# Shaping a nanobody against FluMu transposase A

The target is the Mu-like prophage FluMu transposase A from Pasteurellaceae, possibly a single domain of it, and the binder is a 126-residue nanobody. Every structure and outcome here comes from computation, and none from experiment.

Target sequence: MLKLKDFYSVQELFEFHSQYLPSSIRRIKDKAERENWESRKRVGKGGGKEYALSSMPQALQDEIRNKLLF

Starting nanobody: QVQLVESGGGSVQAGGSLRLSCAASGNIRSIDIYGWFRQAPGKEREGVAALFRDDGRAYYADSVKGRFTVSLDNAKNTVYLQMNSLKPEDTALYYCAALILETINGNRVIYDEIYWGQGTQVTVSA

Co-folded model of the target and the binder:
């Protein structure tokens, strides 16, 4: 379902159900902003922000990469 | 485009070790992820290990964690799979793979650009 990418929206991260993220979209967005994740404007429908995987906590990066590869 | 040639397969008793090699040639600078996959008789091909070229991080299937190590020699464009503590269940045809992420709207995604080697046989006897 979720593809391996360099950038993810808060909605995509929410749907991943990571043990390293809060369980709500609002709290994930707050975490991303508090921790200064690298962001860009999302292209396409809805707008909003996307966040660079490489700027997220390492445990989250590893979890996403591992689950989407195997 | 990308050519992959595996080597190093063979027969070994359980508990033994083997090192597989995968020489990459062609448009190798476009490769984002090197992977090792395996296919046992009557089973589907499964991922074993992957290595991201950008940060050098490696990821493993649960069945091989702690026993297998993937590495890359950039100077030789060669990917290795060190297989230790081999088990009969590791018997399979092992494939090297090169994954190239397509850039769509400035985002890199896995599409269907996967290049495969021809495979090298690993046989582990009890």
């Amino acid at each position: 379902m979720l593809k391996l990418k360099d950038f993810y929206s808060v909605q995509e991260l929410f749907e991943f159900h990571s043990q390293y993220l809060p369980s709500s979209i609002r709290r994930i967005k707050d975490k991303a902003e508090r921790e200064n994740w690298e962001s860009r404007k999302r292209v396409g429908k809805g707008g909003g922000k996307e966040y660079a995987l490489s700027s997220m906590p390492q445990a989250l990066q590893d979890e996403i990469r591992n689950k989407l590869l195997f | 485009q990308v050519q992959l040639v595996e080597s190093g397969g063979g027969s070994v008793q359980a508990g033994g070790s083997l090192r597989l090699s995968c020489a990459a040639s062609g448009n190798i600078r476009s490769i984002d992820i090197y992977g090792w996959f395996r296919q046992a008789p009557g089973k589907e091909r499964e991922g074993v290990a992957a290595l991201f070229r950008d940060d050098g991080r490696a990821y493993y299937a649960d069945s091989v964690k702690g026993r297998f190590t993937v590495s890359l020699d950039n100077a030789k464009n060669t990917v290795y799979l060190q297989m230790n503590s081999l088990k009969p269940e590791d018997t399979a045809l092992y494939y090297c793979a090169a994954l190239i992420l397509e850039t769509i709207n400035g985002n890199r995604v896995i599409y269907d650009e996967i290049y495969w080697g021809q495979g090298t046989q690993v046989t582990v006897s009890a």

Residues are numbered sequentially along each chain, not by an antibody scheme.

The starting design sits on two patches. CDR2 faces a target helix: binder Phe52 lies against target Arg65, Leu69 and nearby Leu4, while binder Asp54 and Asp55 form salt bridges with that arginine. Binder Arg57 and Tyr59 add hydrogen bonds along the helix. CDR3 runs beside the target's N-terminal loop, where binder Arg108 and Ile110 pair backbone to backbone with target Asp6 and Leu4, respectively.

Each design makes replacements in the best binder so far, called the baseline.

## 1. I33R and G106A

The predicted interface with I33R and G106A is far worse than that of the starting baseline. Binder Ile33, in CDR1, originally grazes target Leu4 and Leu69, and the backbone of binder Gly106, in CDR3, hydrogen-bonds to target Arg40. The variant cannot be placed reliably. A charge beside two leucines may be costly, as may a stiffer loop.

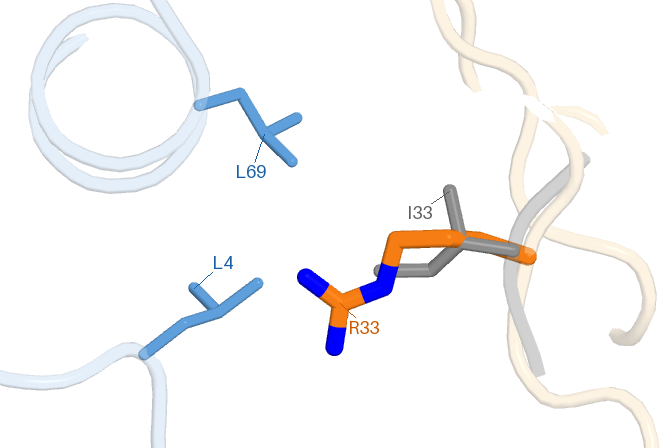
I33R laid onto the baseline pose, with the old side chain gray, the new one orange, and target Leu4 and Leu69 blue. Dashes in these pictures mark polar contacts in a single prediction; the description keeps to bonds found in a majority of the models.

## 2. Y59G and G106D

Compared with the baseline, the binder carrying Y59G and G106D shows a large loss of predicted affinity. Binder Tyr59 covers target Asp62, Arg65, Asn66 and Phe70, hydrogen-bonding to the first two. Glycine offers no such surface, while aspartate adds charge to CDR3. No dependable pose emerges to show the new contacts.

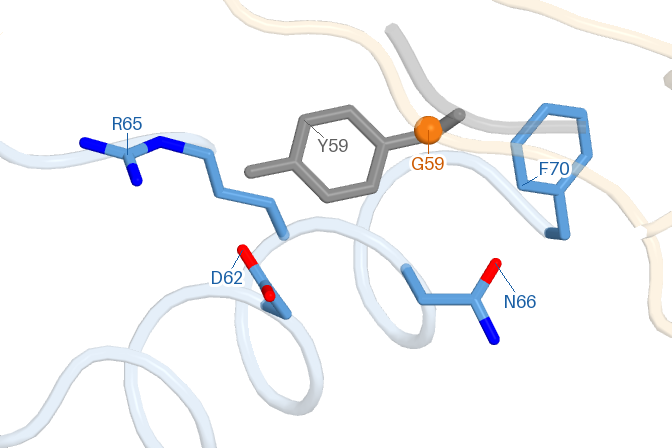
Y59G beside target Asp62, Arg65, Asn66 and Phe70.

## 3. F52Q and Y111W

With F52Q and Y111W, the modelled complex seems much more loosely bound, and its arrangement is uncertain. Polar glutamine is probably a poor substitute for the binder's Phe52 ring against target Leu4 and Leu69. Binder Tyr111 only brushes target Lys3, but a bulkier tryptophan could also interfere.

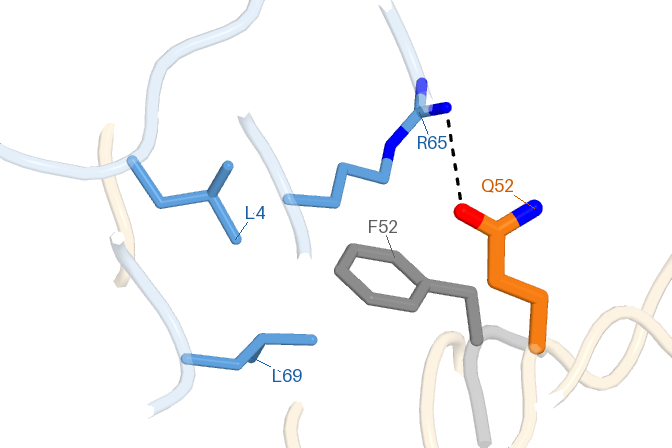
F52Q beside target Leu4, Arg65 and Leu69.

## 4. F52R and G106T

F52R and G106T give a computed interface far poorer than the baseline's. There is no trustworthy pose, but arginine in place of binder Phe52 would bring positive charge to the target's leucines and Arg65. Branched threonine may also strain the binder backbone that meets target Arg40.

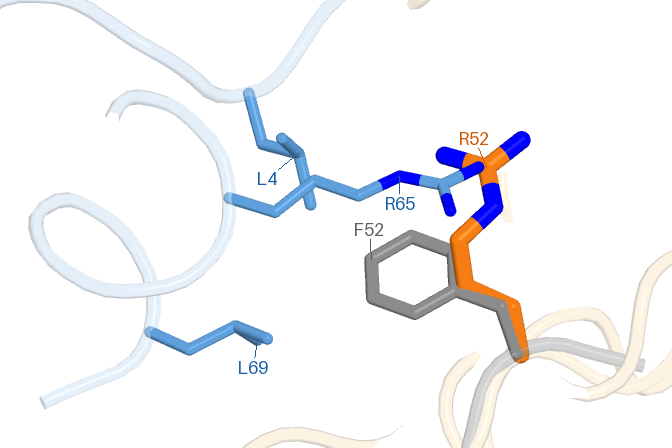
F52R laid onto the baseline pose, near target Leu4, Arg65 and Leu69.

## 5. Y59N and I110L

The binder carrying Y59N and I110L gains predicted affinity and becomes the baseline. Binder Asn59 covers less of the helix than tyrosine, but still rests on target Arg65 and hydrogen-bonds to target Asn66. Binder Leu110 keeps both the backbone bond and the packing with target Leu4.

Nearby, binder Ala50 now meets target Phe70, and binder Arg57 gives up its bond to target Gln58 and lies against target Arg65. Both CDR2 aspartates lose their salt bridges. These mixed changes do not clearly explain the gain, and neither replacement can take sole credit.

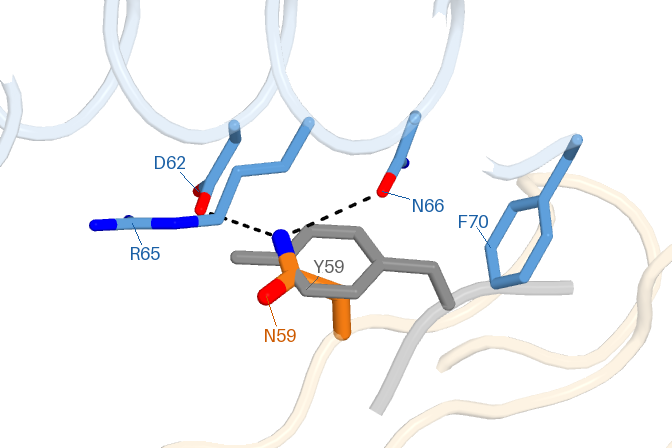
Y59N beside target Asp62, Arg65, Asn66 and Phe70.

## 6. N59S and R108V

With N59S and R108V, the complex is predicted to be far looser, with no settled pose. Valine cannot reproduce the salt bridge from binder Arg108 to target Asp6, and serine may be too short to reach target Asn66 as binder Asn59 does.

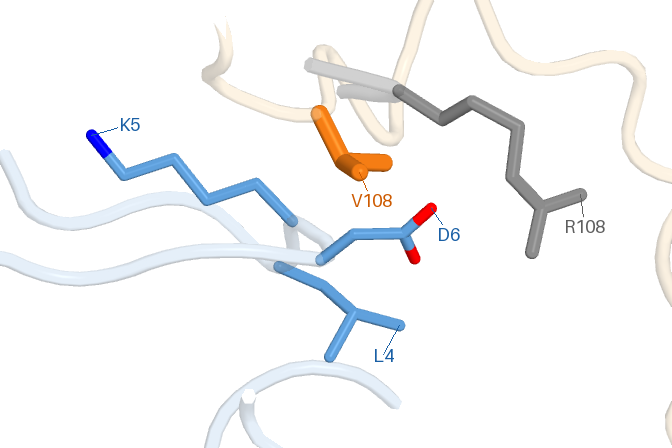
R108V laid onto the baseline pose, near target Leu4, Lys5 and Asp6.

## 7. R57Q and L110T

The modelled interface for R57Q and L110T is far worse than the baseline's. Binder Gln57 stays against target Arg65 and removes a pairing of like charges, but loses arginine's hydrogen bond to target Gln61. Binder Thr110 retains the contacts with target Leu4. So little changes that the size of the loss is hard to explain, although threonine offers less hydrophobic surface than leucine.

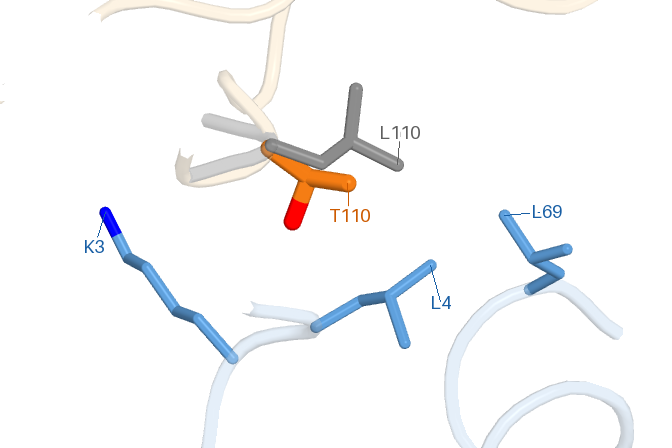
L110T beside target Lys3, Leu4 and Leu69.

## 8. F52L and R108E

Relative to the baseline, F52L and R108E bring a steep fall in expected affinity and leave the pose unresolved. Glutamate would face target Asp6 with a like charge where binder Arg108 makes a salt bridge. Leucine keeps binder position 52 hydrophobic but may fill it less well than a ring.

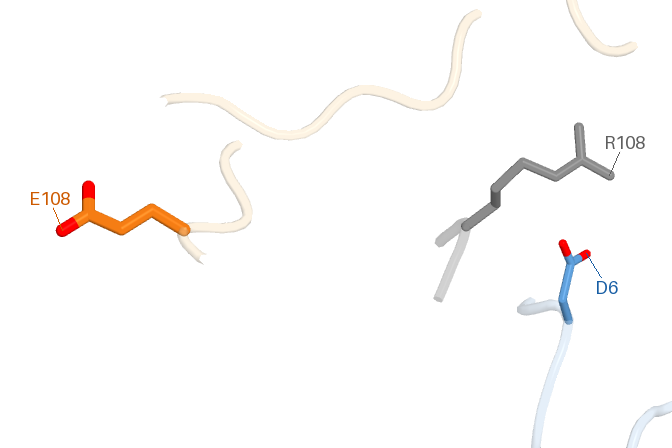
R108E laid onto the baseline pose, near target Asp6.

## 9. R57K and L99F

With R57K and L99F, the modelled complex seems more tightly bound, and both are carried forward. Binder Lys57 hydrogen-bonds to target Gln58, whereas the arginine bonds to target Gln61 and crowds target Arg65. In CDR3, Phe99 rests against target Leu69, which leucine scarcely reaches.

Binder Asp55 regains its salt bridge to target Arg65 and framework Phe37 meets target Phe70, although binder Asp54 approaches the like-charged target Asp6. Relief of repulsion at position 57 and fuller hydrophobic packing are both plausible contributors.

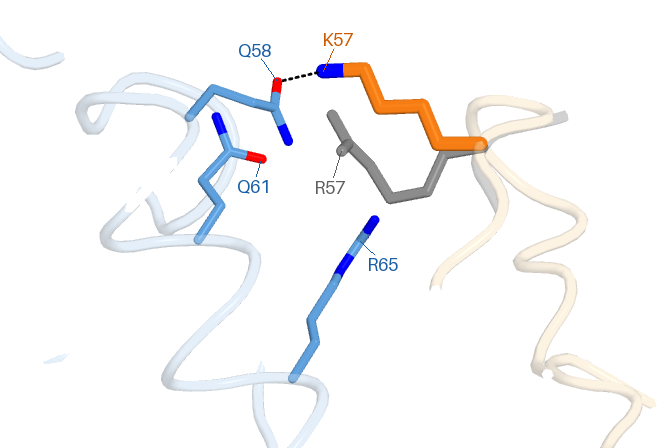
R57K beside target Gln58, Gln61 and Arg65.

## 10. I33E and K57Q

The interface computed for I33E and K57Q falls far below the new baseline's, and no reliable pose is found. In the baseline, binder Ile33 lies against target Leu69, so glutamate would probably put charge on a nonpolar surface. The bond from binder Lys57 to target Gln58 may also be lost.

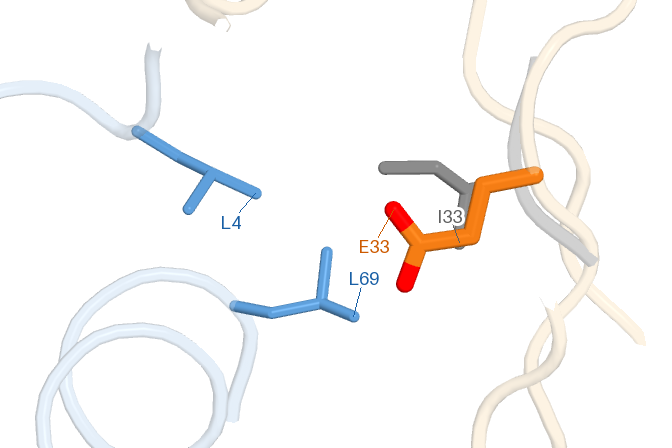
I33E laid onto the baseline pose, near target Leu4 and Leu69.

## 11. D54E and R108W

The binder carrying D54E and R108W shows a large drop in predicted affinity. Binder Glu54 escapes the like charge of target Asp6 but finds no lasting partner. Binder Trp108 keeps the backbone pairing and packing with that aspartate, without the salt bridge. CDR3 also loses contacts with target Phe7 and Arg40, and a new salt bridge from binder Asp112 to target Lys3 apparently cannot compensate.

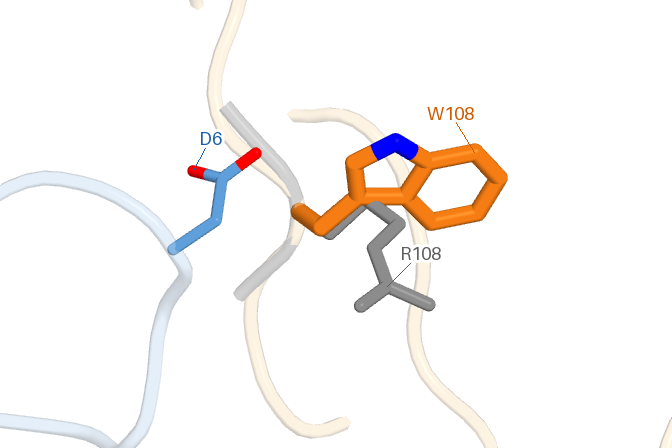
R108W beside target Asp6.

## 12. N59R and R108T

With N59R and R108T, the predicted complex is much looser and has no clear geometry. Binder Asn59 hydrogen-bonds to target Asp62 and Asn66, and a long cation here could crowd target Arg65. Threonine at binder position 108 again removes the charge that complements target Asp6.

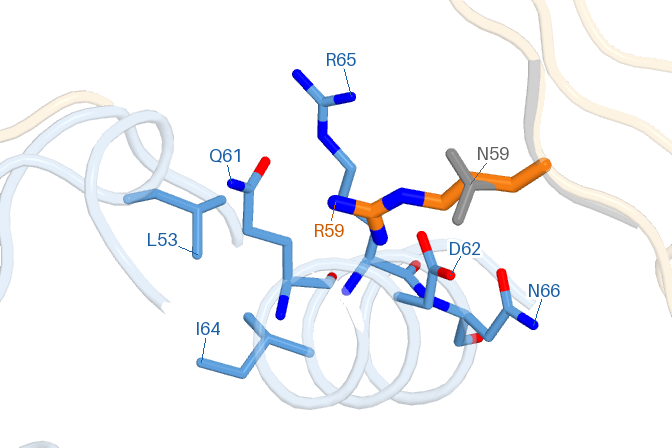
N59R laid onto the baseline pose, near target Gln61, Asp62, Arg65 and Asn66.

## 13. N107F and V109T

N107F and V109T yield a far worse predicted interface than the baseline, with no convincing placement. Binder Asn107 lies against target Lys5 and Phe7 and hydrogen-bonds to the backbone of target Asp6 and Phe7. A phenylalanine side chain cannot make those bonds. Threonine roughly preserves the shape of binder Val109, which touches target Lys3 and Lys5.

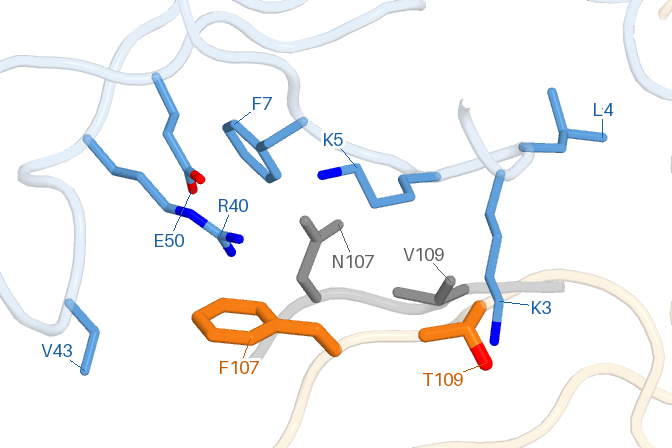
N107F and V109T near target Lys3, Lys5, Phe7 and Arg40.

## 14. N107L and Y111E

Against the baseline, N107L and Y111E cause a large loss of computed affinity, and the pose is again uncertain. Leucine is close to binder Asn107 in size but lacks its amide, suggesting that hydrogen bonding matters here. Replacing binder Tyr111, which leans on target Lys3, may contribute too.

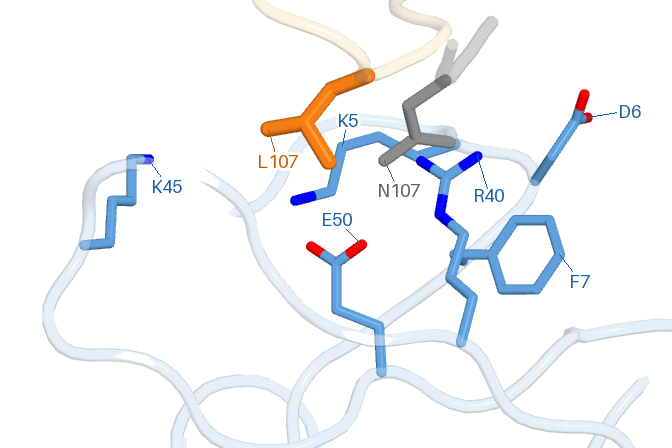
N107L near target Lys5, Asp6, Phe7 and Arg40.

## 15. K57H and L110E

With K57H and L110E, the modelled complex seems far more loosely held. Binder His57 bonds to target Arg65 instead of Gln58, and binder Asp55 loses its salt bridge. Binder Glu110 keeps the backbone bond and packing with target Leu4, but sets a carboxylate against a hydrophobic side chain. A contact can persist while its chemistry presumably becomes less favorable.

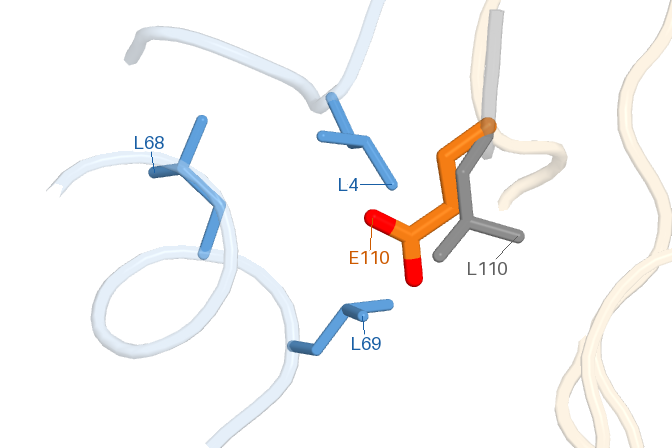
L110E beside target Leu4, Leu68 and Leu69.

## 16. N59Y and T103N

The predicted interface for N59Y and T103N is about equal to the baseline's, so neither is kept. Binder Tyr59 bonds to target Asp62 and reaches target Phe70, but lacks asparagine's bond to target Asn66. Binder Phe37 loses its packing and binder Lys57 its hydrogen bond, so gains and losses may cancel. Binder position 103 has no stable target contact with either residue.

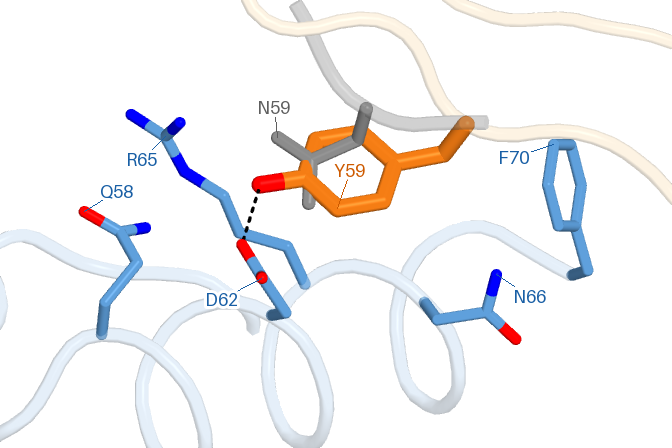
N59Y beside target Asp62, Arg65, Asn66 and Phe70.

## 17. D55Y and G106D

The binder carrying D55Y and G106D has lower predicted affinity than the baseline. Binder Tyr55 gives up the salt bridge to target Arg65 and makes no lasting contact in return. Binder Asp106 preserves the backbone bond to target Arg40. The missing bridge is the more visible explanation, though the two effects are not separated.

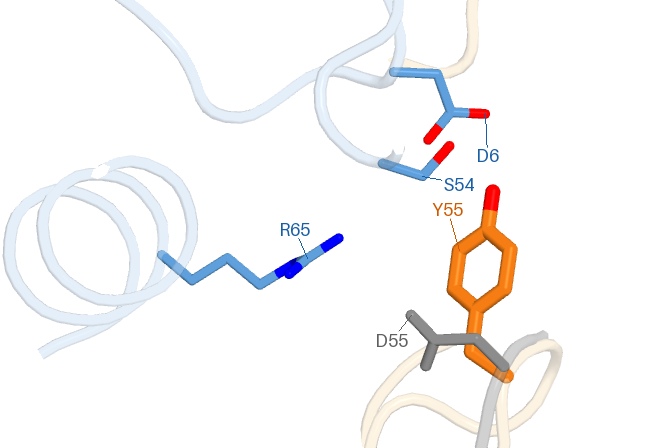
D55Y with target Asp6, Ser54 and Arg65.

## 18. V109T and Y111S

With V109T and Y111S, the complex is predicted to be more tightly bound, and this design becomes the baseline. Binder Thr109 touches target Lys3 and Lys5 as valine does. Binder Ser111 lets go of target Lys3, which now forms a salt bridge with binder Asp112. Binder Leu110 reaches target Leu69, while binder Phe52 leaves target Leu4 and binder Asn105 leaves target Arg40 and Val43.

CDR3 may be settling into a better fit, but the new bridge alone is not enough, since it also appears in designs 11 and 15. The tolerance of Thr109 here points to N107F as the likelier problem in design 13.

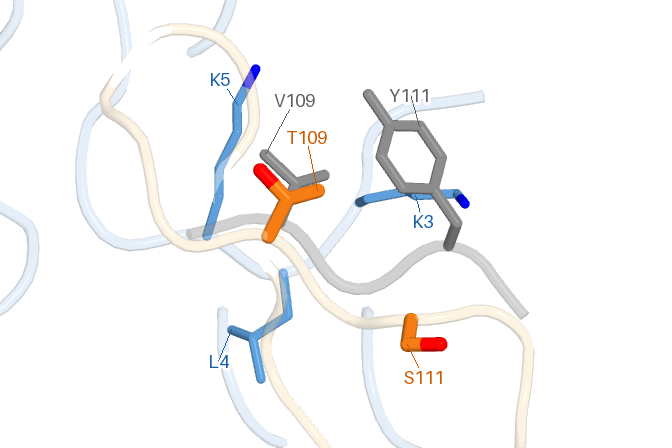
V109T and Y111S beside target Lys3, Leu4 and Lys5.

## 19. N107R and R108K

The computed interface for N107R and R108K is far worse than the baseline's. Binder Arg107 gains salt bridges to target Glu12 and Glu50, but loses asparagine's bonds to the target backbone and approaches the positive target Lys5, Arg40 and Arg42. Binder Lys108 keeps the backbone pairing with target Asp6 but, despite its charge, makes no salt bridge. The new ion pairs seem not to repay these costs.

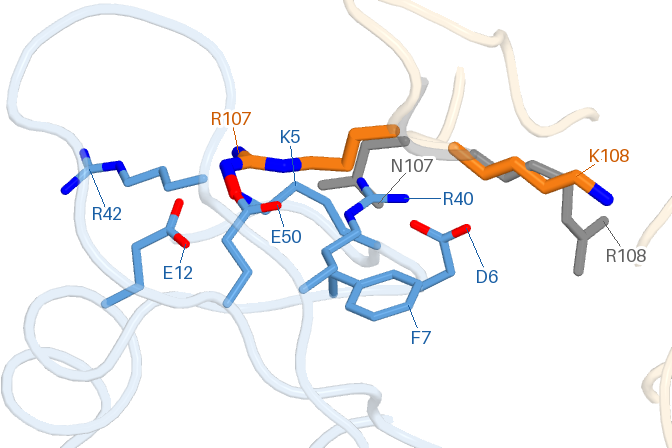
N107R and R108K among target Lys5, Asp6, Phe7, Glu12, Arg40, Arg42 and Glu50.

## What this target wants from a binder

Design 18 is the overall best, predicted to bind far better than the start and with a confidently modelled interface. It carries R57K, Y59N, L99F, V109T, I110L and Y111S.

Final nanobody: QVQLVESGGGSVQAGGSLRLSCAASGNIRSIDIYGWFRQAPGKEREGVAALFRDDGKANYADSVKGRFTVSLDNAKNTVYLQMNSLKPEDTALYYCAAFILETINGNRTLSDEIYWGQGTQVTVSA

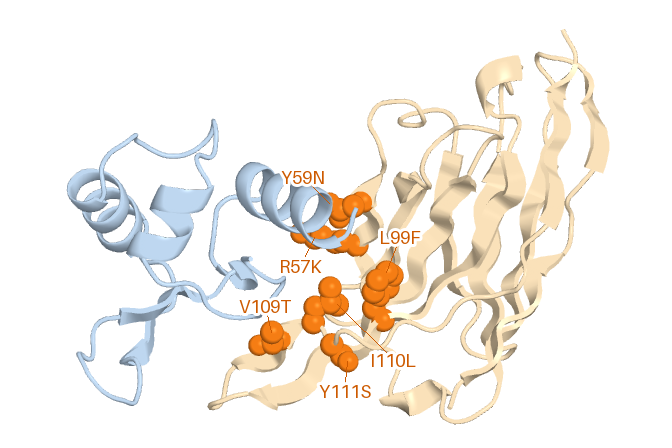
The final complex, with the target pale blue, the binder pale orange and side chains that differ from the start as orange spheres.

Because replacements come in pairs, preferences at single positions are inferences. Along the target's N-terminal loop, the predictions favor backbone pairing by CDR3, supported by binder Asn107 bonding to the target backbone and binder Arg108 bridging to target Asp6. Every design replacing either fares far worse. Binder positions 109 and 111 accept small polar residues, and no design replacing Gly106 improves.

Around target Leu4, Leu69 and Phe70, the predictions favor hydrophobic side chains: binder Ile33, Phe37, Phe52, Phe99 and Leu110. On the helix's polar surface, they favor binder Asp55 opposite target Arg65, binder Lys57 reaching target Gln58, and asparagine or tyrosine at binder position 59.

They disfavor polar or charged residues at binder positions 33, 52 and 110, extra positive charge close to target Arg65, and trading well-placed hydrogen bonds for bulk or for salt bridges surrounded by like charges.